Substitutions in an antibody Fv against a Paenibacillus antitoxin protein

Target sequence: MRDIYLKEFKPENWANMVQIYQERYAQVDPAIRAKVVESKIPKEIQIVLLPDMGEYLLTWMDRKVPALGNETPLDYLKSEEGTKALKAAILRMPR

Starting Fv: VH: QVQLVQSGAEVKKPGSSVKVSCKASGGSDEDAIISWVRQAPGQGLEYLGEVFPEDGYANYNKKFKGRVTITADKSTSTAYMELSSLRSEDTAVYYCARRLMFDVADKTNQYYWGQGTMVTVSS VL: DVVMTQSPLSLPVTLGQPASISCRSSQSLLAFNGKFFVNWFQQRPGQSPRRLIYKASIRDSGVPDRFSGSGSGTDFTLKISRVEAEDVGVYYCMQSNSGPYTFGQGTKLEIK

Co-folded model of the target and the binder:
């Protein structure tokens, strides 16, 4: 899973997704946003995922995720390559 | 393969409320979102809102503000849509639909619809 | 709200011939890597809708390759390269770029 995602990752695609989500992130209930803003989750990932997941995002970070080959998002974040792979996986959202 | 089974047809009077259920079965542990869409007779589709069942976080179409409530019971794999202050123009088939939050890298995305629930509002 | 306008609303087609359905949004939709949050659904007579295309151009699981989606900005198109009898039904575009999500009016495809 990681190698597939890492090969797909392009920084400009991620930056564009973050930009798309800025307005939606700003409209998230401030109480929910406050619970997540102080976490160790990278800010850009908070911006992209919080509008759809709410505070479950905090739990999701330590959950084995089928889309990640049953690894956790926290496992991916242990390295720069893993972080790029996680961002590429998030970019595959079908929405 | 996921299957969505909705509660049965309902006949309601104006001013009352209806609560439609949508039970998912055959699902994996993949994160998913349950959406609600309606279709008036001979008309098109209209989005009501959606819920993330893991924490009950819901997003609504503001057209229905104050009248629609969408919830989920994770323990029974069931989502609910409640529409209050019913009017004759709320007569429609109400659908639930399930989509994945994330596309699995080596699998195709899956998007399933329930069979629909006819809600008739008449005096 | 973003309004999605489909044309034509009625589409009689001869078996084996191509069909094309247009969907125009009232606002330019946001792009990421050439993708757009636009979906296409098929509703066969008496059935629930089925997703055909997501992100404007990606075919859903089990959808025949005679269906394709394209477009950008405000203009999106669903094409069927060769219409089959099973393609009869109503086709809807939907944008999921902005809340609330909104559908087009539908295009009824019929065999003439």
């Amino acid at each position: 899973m990681r190698d597939i995602y890492l090969k797909e990752f392009k920084p400009e695609n991620w930056a564009n997704m973050v930009q798309i989500y800025q307005e939606r992130y700003a409209q998230v209930d401030p109480a929910i946003r406050a619970k997540v803003v102080e976490s160790k989750i990278p800010k850009e990932i908070q911006i992209v995922l919080l509008p759809d997941m709410g505070e479950y995002l905090l739990t999701w970070m330590d959950r084995k995720v089928p889309a990640l080959g049953n690894e956790t998002p926290l496992d991916y974040l242990k390295s720069e390559e893993g972080t790029k792979a996680l961002k590429a996986a998030i970019l595959r959202m079908p929405r | 393969q996921v299957q969505l089974v909705q509660s049965g047809a309902e006949v309601k009077k104006p001013g009352s409320s209806v609560k439609v259920s949508c039970k998912a079965s055959g699902g994996s542990d993949e994160d998913a979102i349950i959406s609600w869409v309606r279709q008036a007779p001979g008309q098109g589709l209209e989005y009501l809102g959606e819920v993330f069942p893991e924490d009950g976080y819901a997003n609504y179409n503001k057209k229905f503000k104050g009248r629609v409530t969408i919830t989920a019971d994770k323990s029974t794999s069931t989502a609910y849509m409640e529409l209050s202050s019913l009017r004759s123009e709320d007569t429609a088939v109400y659908y639930c639909a399930r989509r994945l939050m994330f596309d699995v890298a080596d699998k195709t995305n899956q998007y399933y619809w329930g069979q629909g629930t006819m809600v008739t509002v008449s005096s | 709200d973003v309004v999605m306008t489909q044309s034509p609303l009625s589409l009689p087609v001869t078996l084996g011939q191509p069909a094309s359905i247009s969907c125009r949004s009232s606002q330019s939709l946001l792009a990421f890597n050439g993708k757009f949050f636009v979906n296409w659904f098929q509703q066969r007579p008496g059935q629930s809708p089925r997703r055909l295309i997501y992100k404007a151009s990606i075919r859903d699981s089990g959808v025949p390759d005679r269906f394709s989606g394209s477009g950008s900005g405000t203009d999106f198109t669903l094409k069927i390269s060769r219409v089959e009898a099973e393609d009869v039904g109503v086709y809807y575009c939907m944008q999921s770029n902005s809340g609330p999500y909104t559908f087009g009016q539908g295009t009824k495809l019929e065999i003439k």

The target was an antitoxin Xre/MbcA/ParS-like toxin-binding domain-containing protein from Paenibacillus, possibly a single domain of it. Every structure and binding effect described here was predicted, and none was measured. Numbering is sequential along each chain. Antibody residues are marked heavy or light, and all others are the target's.

In the starting model, heavy CDR3 reached a hydrophobic patch formed by L49, M53, W60, I90 and M93. Heavy CDR1 and CDR2 lay around Y56 and R63, while the light chain covered the helix bearing M17 and I20 and the tail ending at R95. Each design was compared with its parent, the best design up to that point.

1. Heavy D106G raised computed binding and was carried forward. The CDR3 aspartate had only grazed M1, and glycine made no steady contact. Heavy D103 lost its salt bridge to R92 and light F32 its packing on I20, so the contacts did not explain the gain. Glycine may have let the loop adopt an easier backbone conformation.

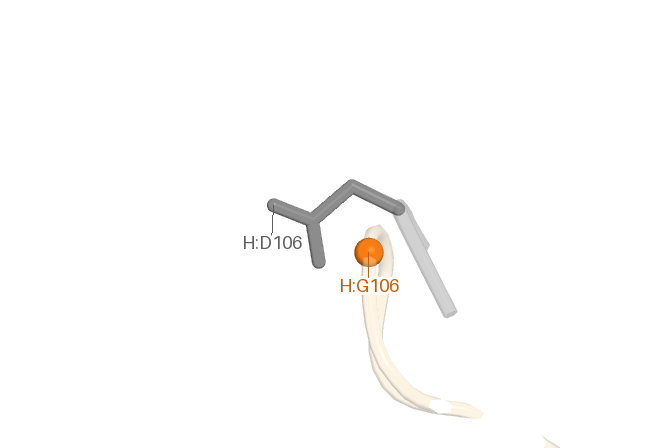
Heavy D106G, with the old binder laid onto the new pose, the old side chain gray and the new residue orange; target residues, blue in close-ups, are too distant to appear. Here and below, any dashes link polar atoms that lie close in one sampled model; some don't hold up in repeat predictions, and the text doesn't count them.

2. Heavy N109S left computed binding about level, and the parent was kept. The asparagine in CDR3 had rested against P94, which the shorter serine scarcely reached. That packing apparently contributed little.

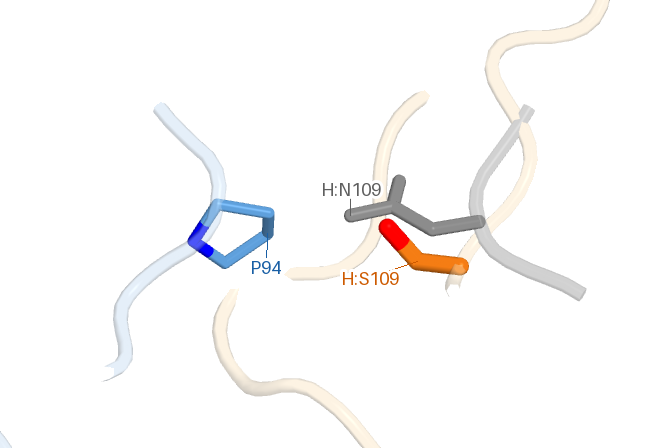
Heavy N109S beside target P94.

3. Heavy E54D and D55S with light F37Y underperformed badly in silico. Both shortened CDR2 residues still packed against Y56, though the hydrogen bond from heavy position 55 moved from the backbone of Y56 to that of M53. Light Y37 gained a bond to the M93 backbone but gave up the phenylalanine's packing on M17 and I20. Losing that nonpolar contact may have outweighed the new polar ones, although no substitution was tested alone.

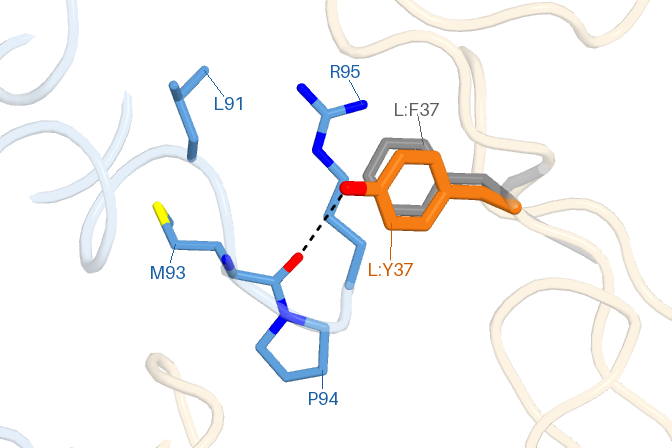
Light F37Y near target L91, M93, P94 and R95, with the old binder laid onto the new pose.

4. With light L30I, N33Q and G99R, computed binding went down sharply. Isoleucine kept the leucine's contact with I20 but not those with N16 and Q19, and glutamine touched N13 without the asparagine's hydrogen bonds. The arginine formed a salt bridge to D52, while light K55 and light S96 lost hydrogen bonds to R92 and R95. The added charge pair seemingly could not offset a looser fit along the helix and tail.

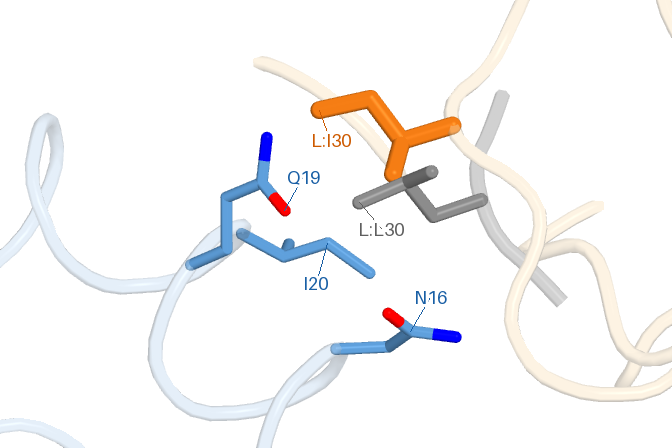
Light L30I with target N16, Q19 and I20.

5. The design combining heavy F102Y and D103P with light L30F and F37V greatly underperformed the parent in silico. It gave no reliable pose, so its contacts could not be read. In the parent, heavy F102 sat among L49, M53, W60 and M93, where a hydroxyl could be costly to bury. Light F37 spanned M17, I20 and R95, probably too far for a valine.

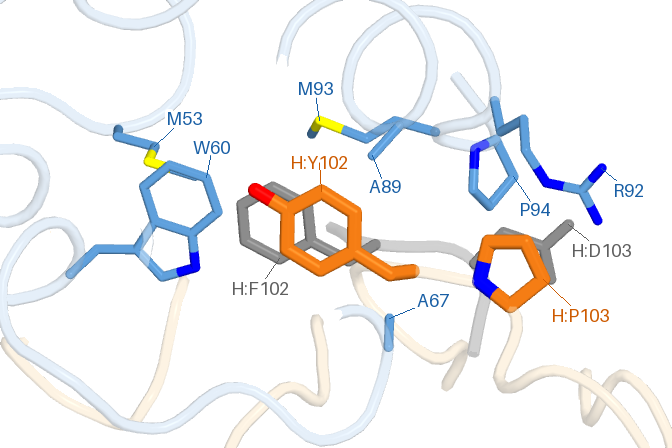
Heavy F102Y and D103P with target residues including M53, W60, R92 and M93.

6. Light S96T made no appreciable difference to computed binding and was not retained. Threonine preserved the hydrogen bond from this CDR3 residue's main chain to R95 and added one to the R95 backbone. The site appeared to have room for an extra methyl group on a small hydroxyl side chain.

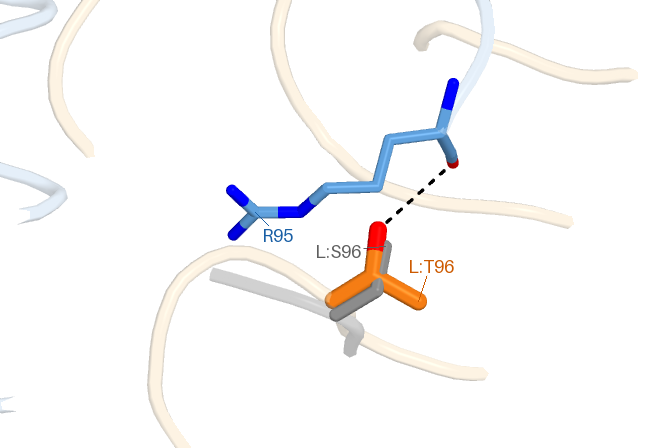
Light S96T next to target R95.

7. Computed binding fell steeply with heavy R99Y and D103Y plus light S96K. Heavy position 99 lost its packing on R95, and heavy position 103 moved from R92 to P94. The lysine lacked the serine's main-chain bond to R95 and merely brushed R24. Both chains thus gave up contacts with the terminal arginine, a plausible cause, and a lysine near two arginines may have added repulsion.

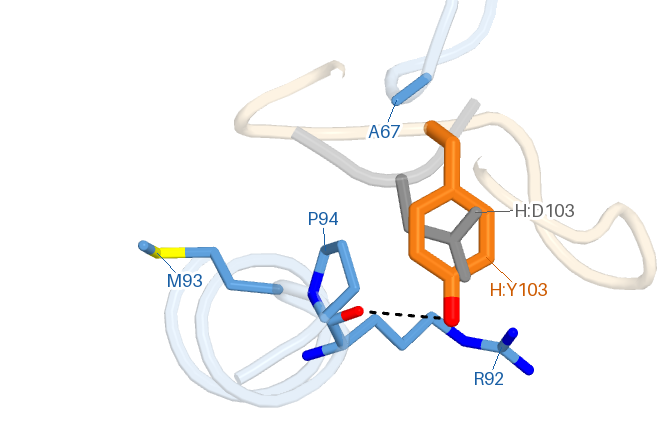
Heavy D103Y with target A67, R92, M93 and P94.

8. Heavy D55F with light L30Y and F37W underperformed by a wide margin in silico. Phenylalanine still lay against Y56 but could not reproduce the aspartate's hydrogen bond to its backbone. Both enlarged light CDR1 residues lost I20, the tyrosine also lost Q19, and light N33 lost a hydrogen bond to N13. Bigger rings seemed to fit this helix poorly, though their share of the loss was not isolated.

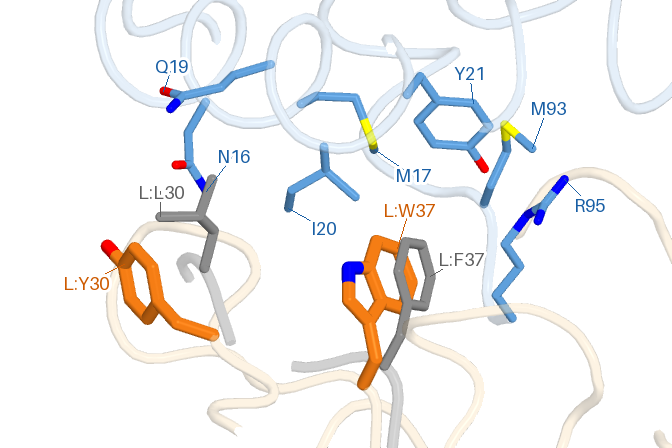
Light F37W and L30Y with target residues including N16, M17, I20 and R95.

9. Heavy F52W alone sent computed binding far down. Tryptophan packed on M53 and Y56, as the CDR2 phenylalanine had, but heavy D31 lost its salt bridge to R63 and heavy F102 its contact with M53. The larger indole probably disturbed the neighboring loops even while keeping its own partners.

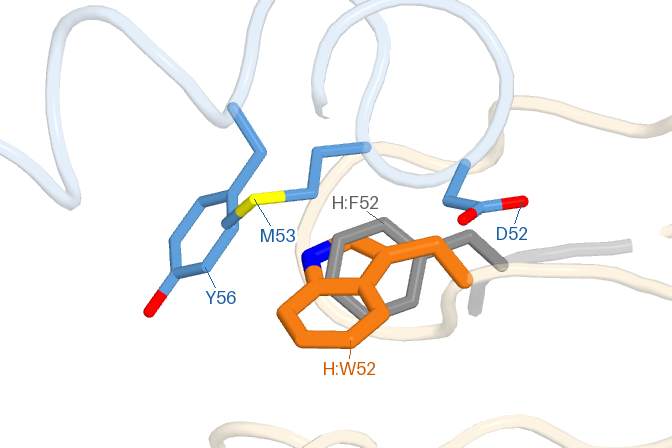
Heavy F52W against target D52, M53 and Y56.

10. Heavy D31E, L100P and D103V with light F32A outperformed the parent in silico, and all four were carried forward. Glutamate, one methylene longer, kept the R63 salt bridge and also reached Y56, packing against it and forming a hydrogen bond. Proline only skimmed P94, as leucine had, and valine maintained the packing on R92. Alanine surrendered the phenylalanine's packing on M17. The glutamate offered the most visible explanation, but the gain belonged to the set.

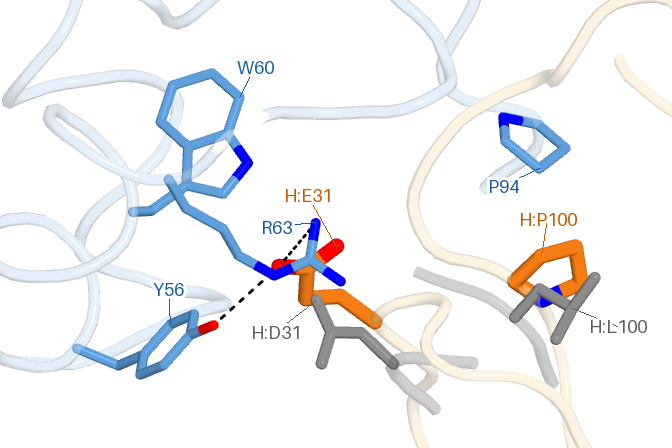
Heavy D31E and L100P with target Y56, W60, R63 and P94.

11. A large drop in computed binding followed heavy M101G and N109M with light N97Q and S98E. Glycine removed the methionine's packing on D52 and M53, and nearby CDR3 residues lost W60, R92 and P66. Heavy position 109 had no steady contact before or after. Light Q97 exchanged a main-chain bond to R95 for packing on I20, and light E98 brought its negative charge close to E23. Either lost packing or repulsion could have been responsible.

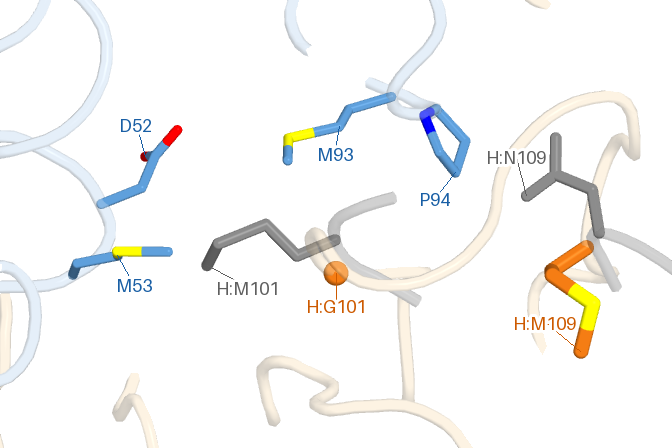
Heavy M101G and N109M with target D52, M53, M93 and P94.

12. Heavy E31M and E54Y with light F37R and S96Q severely underperformed in silico. The complex could not be placed with confidence, leaving only the parent's contacts to reason from. Methionine could not have replaced the salt bridge from heavy E31 to R63, and arginine would have put a positive charge where light F37 had met M17, I20 and R95.

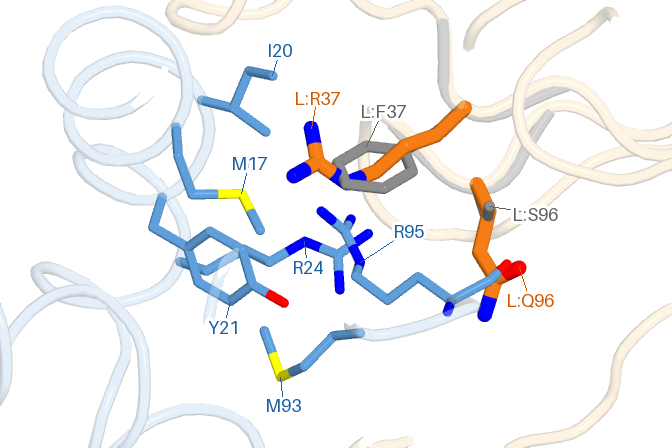
Light F37R and S96Q laid onto the parent's pose, near target M17, I20, R24 and R95.

13. Heavy R99Y with light N33G and S96E lowered computed binding greatly. Tyrosine lost the arginine's marginal contacts with D52 and R95, glycine gave up packing on N13, and glutamate lost the serine's hydrogen bonds to R24 and R95. Despite its complementary charge, it formed no salt bridge to either arginine. The pose also shifted, and heavy CDR2 lost contacts with E55 and Y56, suggesting that the disruption spread across the interface.

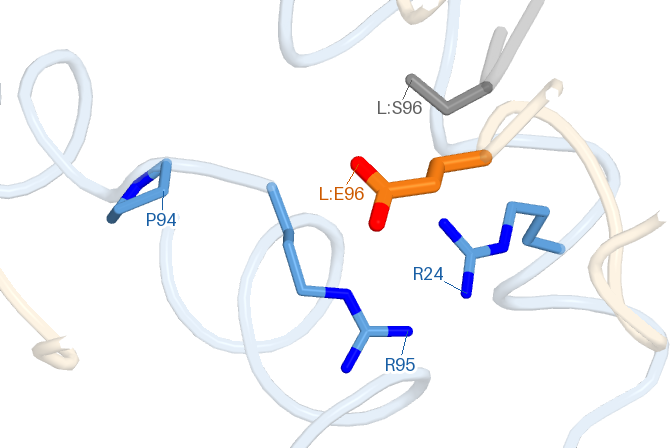
Light S96E with target R24, P94 and R95.

14. The design with heavy D29F and Y57K plus light A32S and N97V fell far below the parent in computed binding. Its pose was too uncertain to assign contacts. Heavy D29 and light A32 had been peripheral, whereas heavy Y57 had packed on I32, P51 and G54 and light N97 had bonded to R95 through its main chain. Lysine may have been a poor replacement for a ring on that largely nonpolar surface.

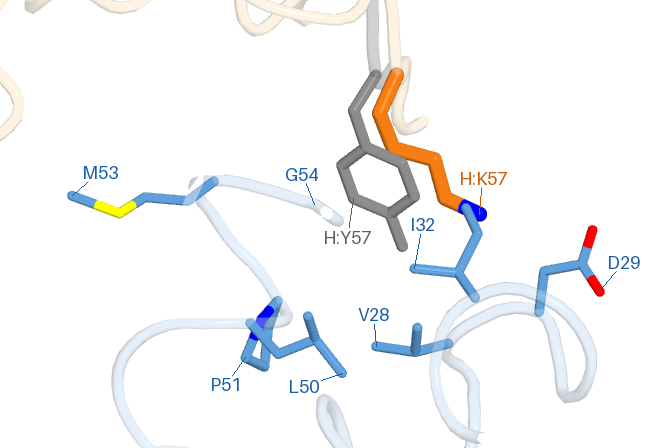
Heavy Y57K laid onto the parent's pose, with target residues including I32, P51, M53 and G54.

15. Computed binding went up with heavy F102M, V104P and A105P, and this design became the parent. Methionine kept W60 and M93 while trading L49, M53 and I90 for A67 and A89. Heavy P104 stayed on A67, left P66 and gained a main-chain hydrogen bond to R92. Heavy P105 packed on I4, Y5 and R92, where alanine had hardly reached M1, and heavy E30 gained contacts with A67. The prolines may have stiffened CDR3 in a useful shape, although the three effects were not separated.

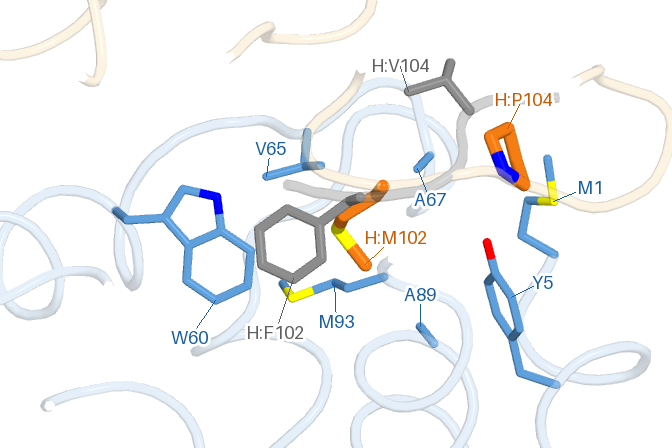
Heavy F102M and V104P with target residues including W60, A67, A89 and M93.

16. Heavy N109D with light N39H and Y101N performed about the same as the parent in silico and was set aside. Aspartate packed on P94 as asparagine had, light position 39 stayed at the fringe of R95, and light position 101 lost a faint contact with D52. These positions appeared to bear little of the load.

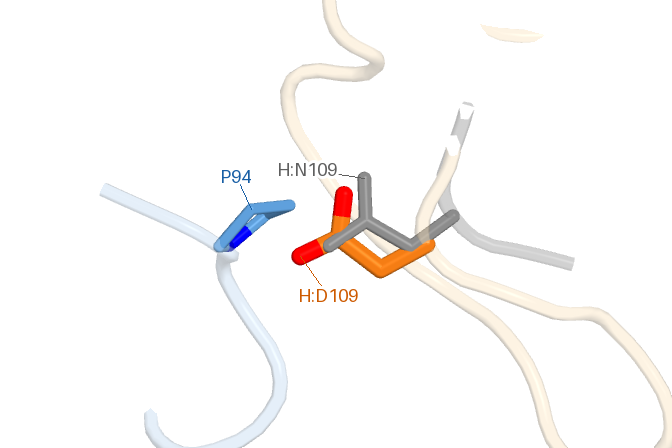
Heavy N109D beside target P94.

17. Heavy E30D left computed binding essentially unchanged, so the parent stood. The CDR1 glutamate had packed on P66 and A67 and bonded to the A67 backbone, whereas the shorter aspartate only grazed both. Those contacts were presumably worth little, perhaps because water could replace them.

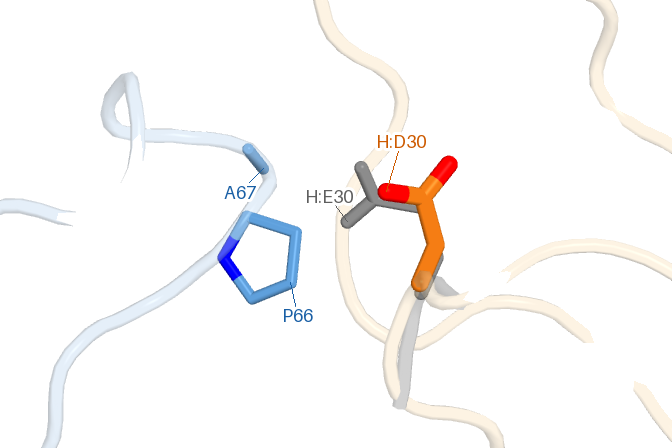
Heavy E30D with target P66 and A67.

Design 15 was the best overall, with a confidently modelled interface and computed binding far above the start. It carried heavy D31E, L100P, F102M, D103V, V104P, A105P and D106G, together with light F32A.

Final Fv: VH: QVQLVQSGAEVKKPGSSVKVSCKASGGSDEEAIISWVRQAPGQGLEYLGEVFPEDGYANYNKKFKGRVTITADKSTSTAYMELSSLRSEDTAVYYCARRPMMVPPGKTNQYYWGQGTMVTVSS VL: DVVMTQSPLSLPVTLGQPASISCRSSQSLLAANGKFFVNWFQQRPGQSPRRLIYKASIRDSGVPDRFSGSGSGTDFTLKISRVEAEDVGVYYCMQSNSGPYTFGQGTKLEIK

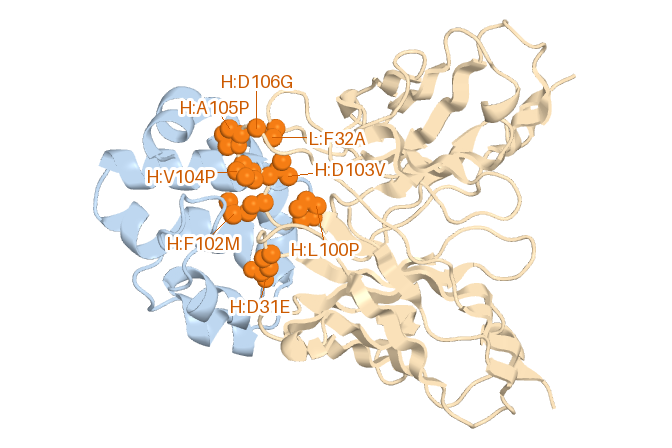
The final complex, with the target pale blue, the binder pale orange and side chains that differ from the start as orange spheres.

At the center of this site, the predictions favored a nonpolar, proline-rich heavy CDR3: heavy M101 and M102 against W60 and M93, heavy P104 on A67, and heavy P105 on I4, Y5 and R92, followed by glycine. Beside it, they favored an acid long enough to reach both R63 and Y56 at heavy position 31, and phenylalanine over tryptophan at heavy position 52. The best models also kept acids at heavy positions 54 and 55 and a ring at heavy position 57.

On the light chain, the favored designs retained light L30 and F37 against the M17 and I20 helix, with a small hydroxyl residue at light position 96 beside R95. Predicted binding suffered in designs that replaced either hydrophobic residue, put long or charged side chains at light position 96, placed an acid near E23 or stripped the side chain from heavy M101. Those are the changes to avoid, with the caution that each was seen only alongside other substitutions.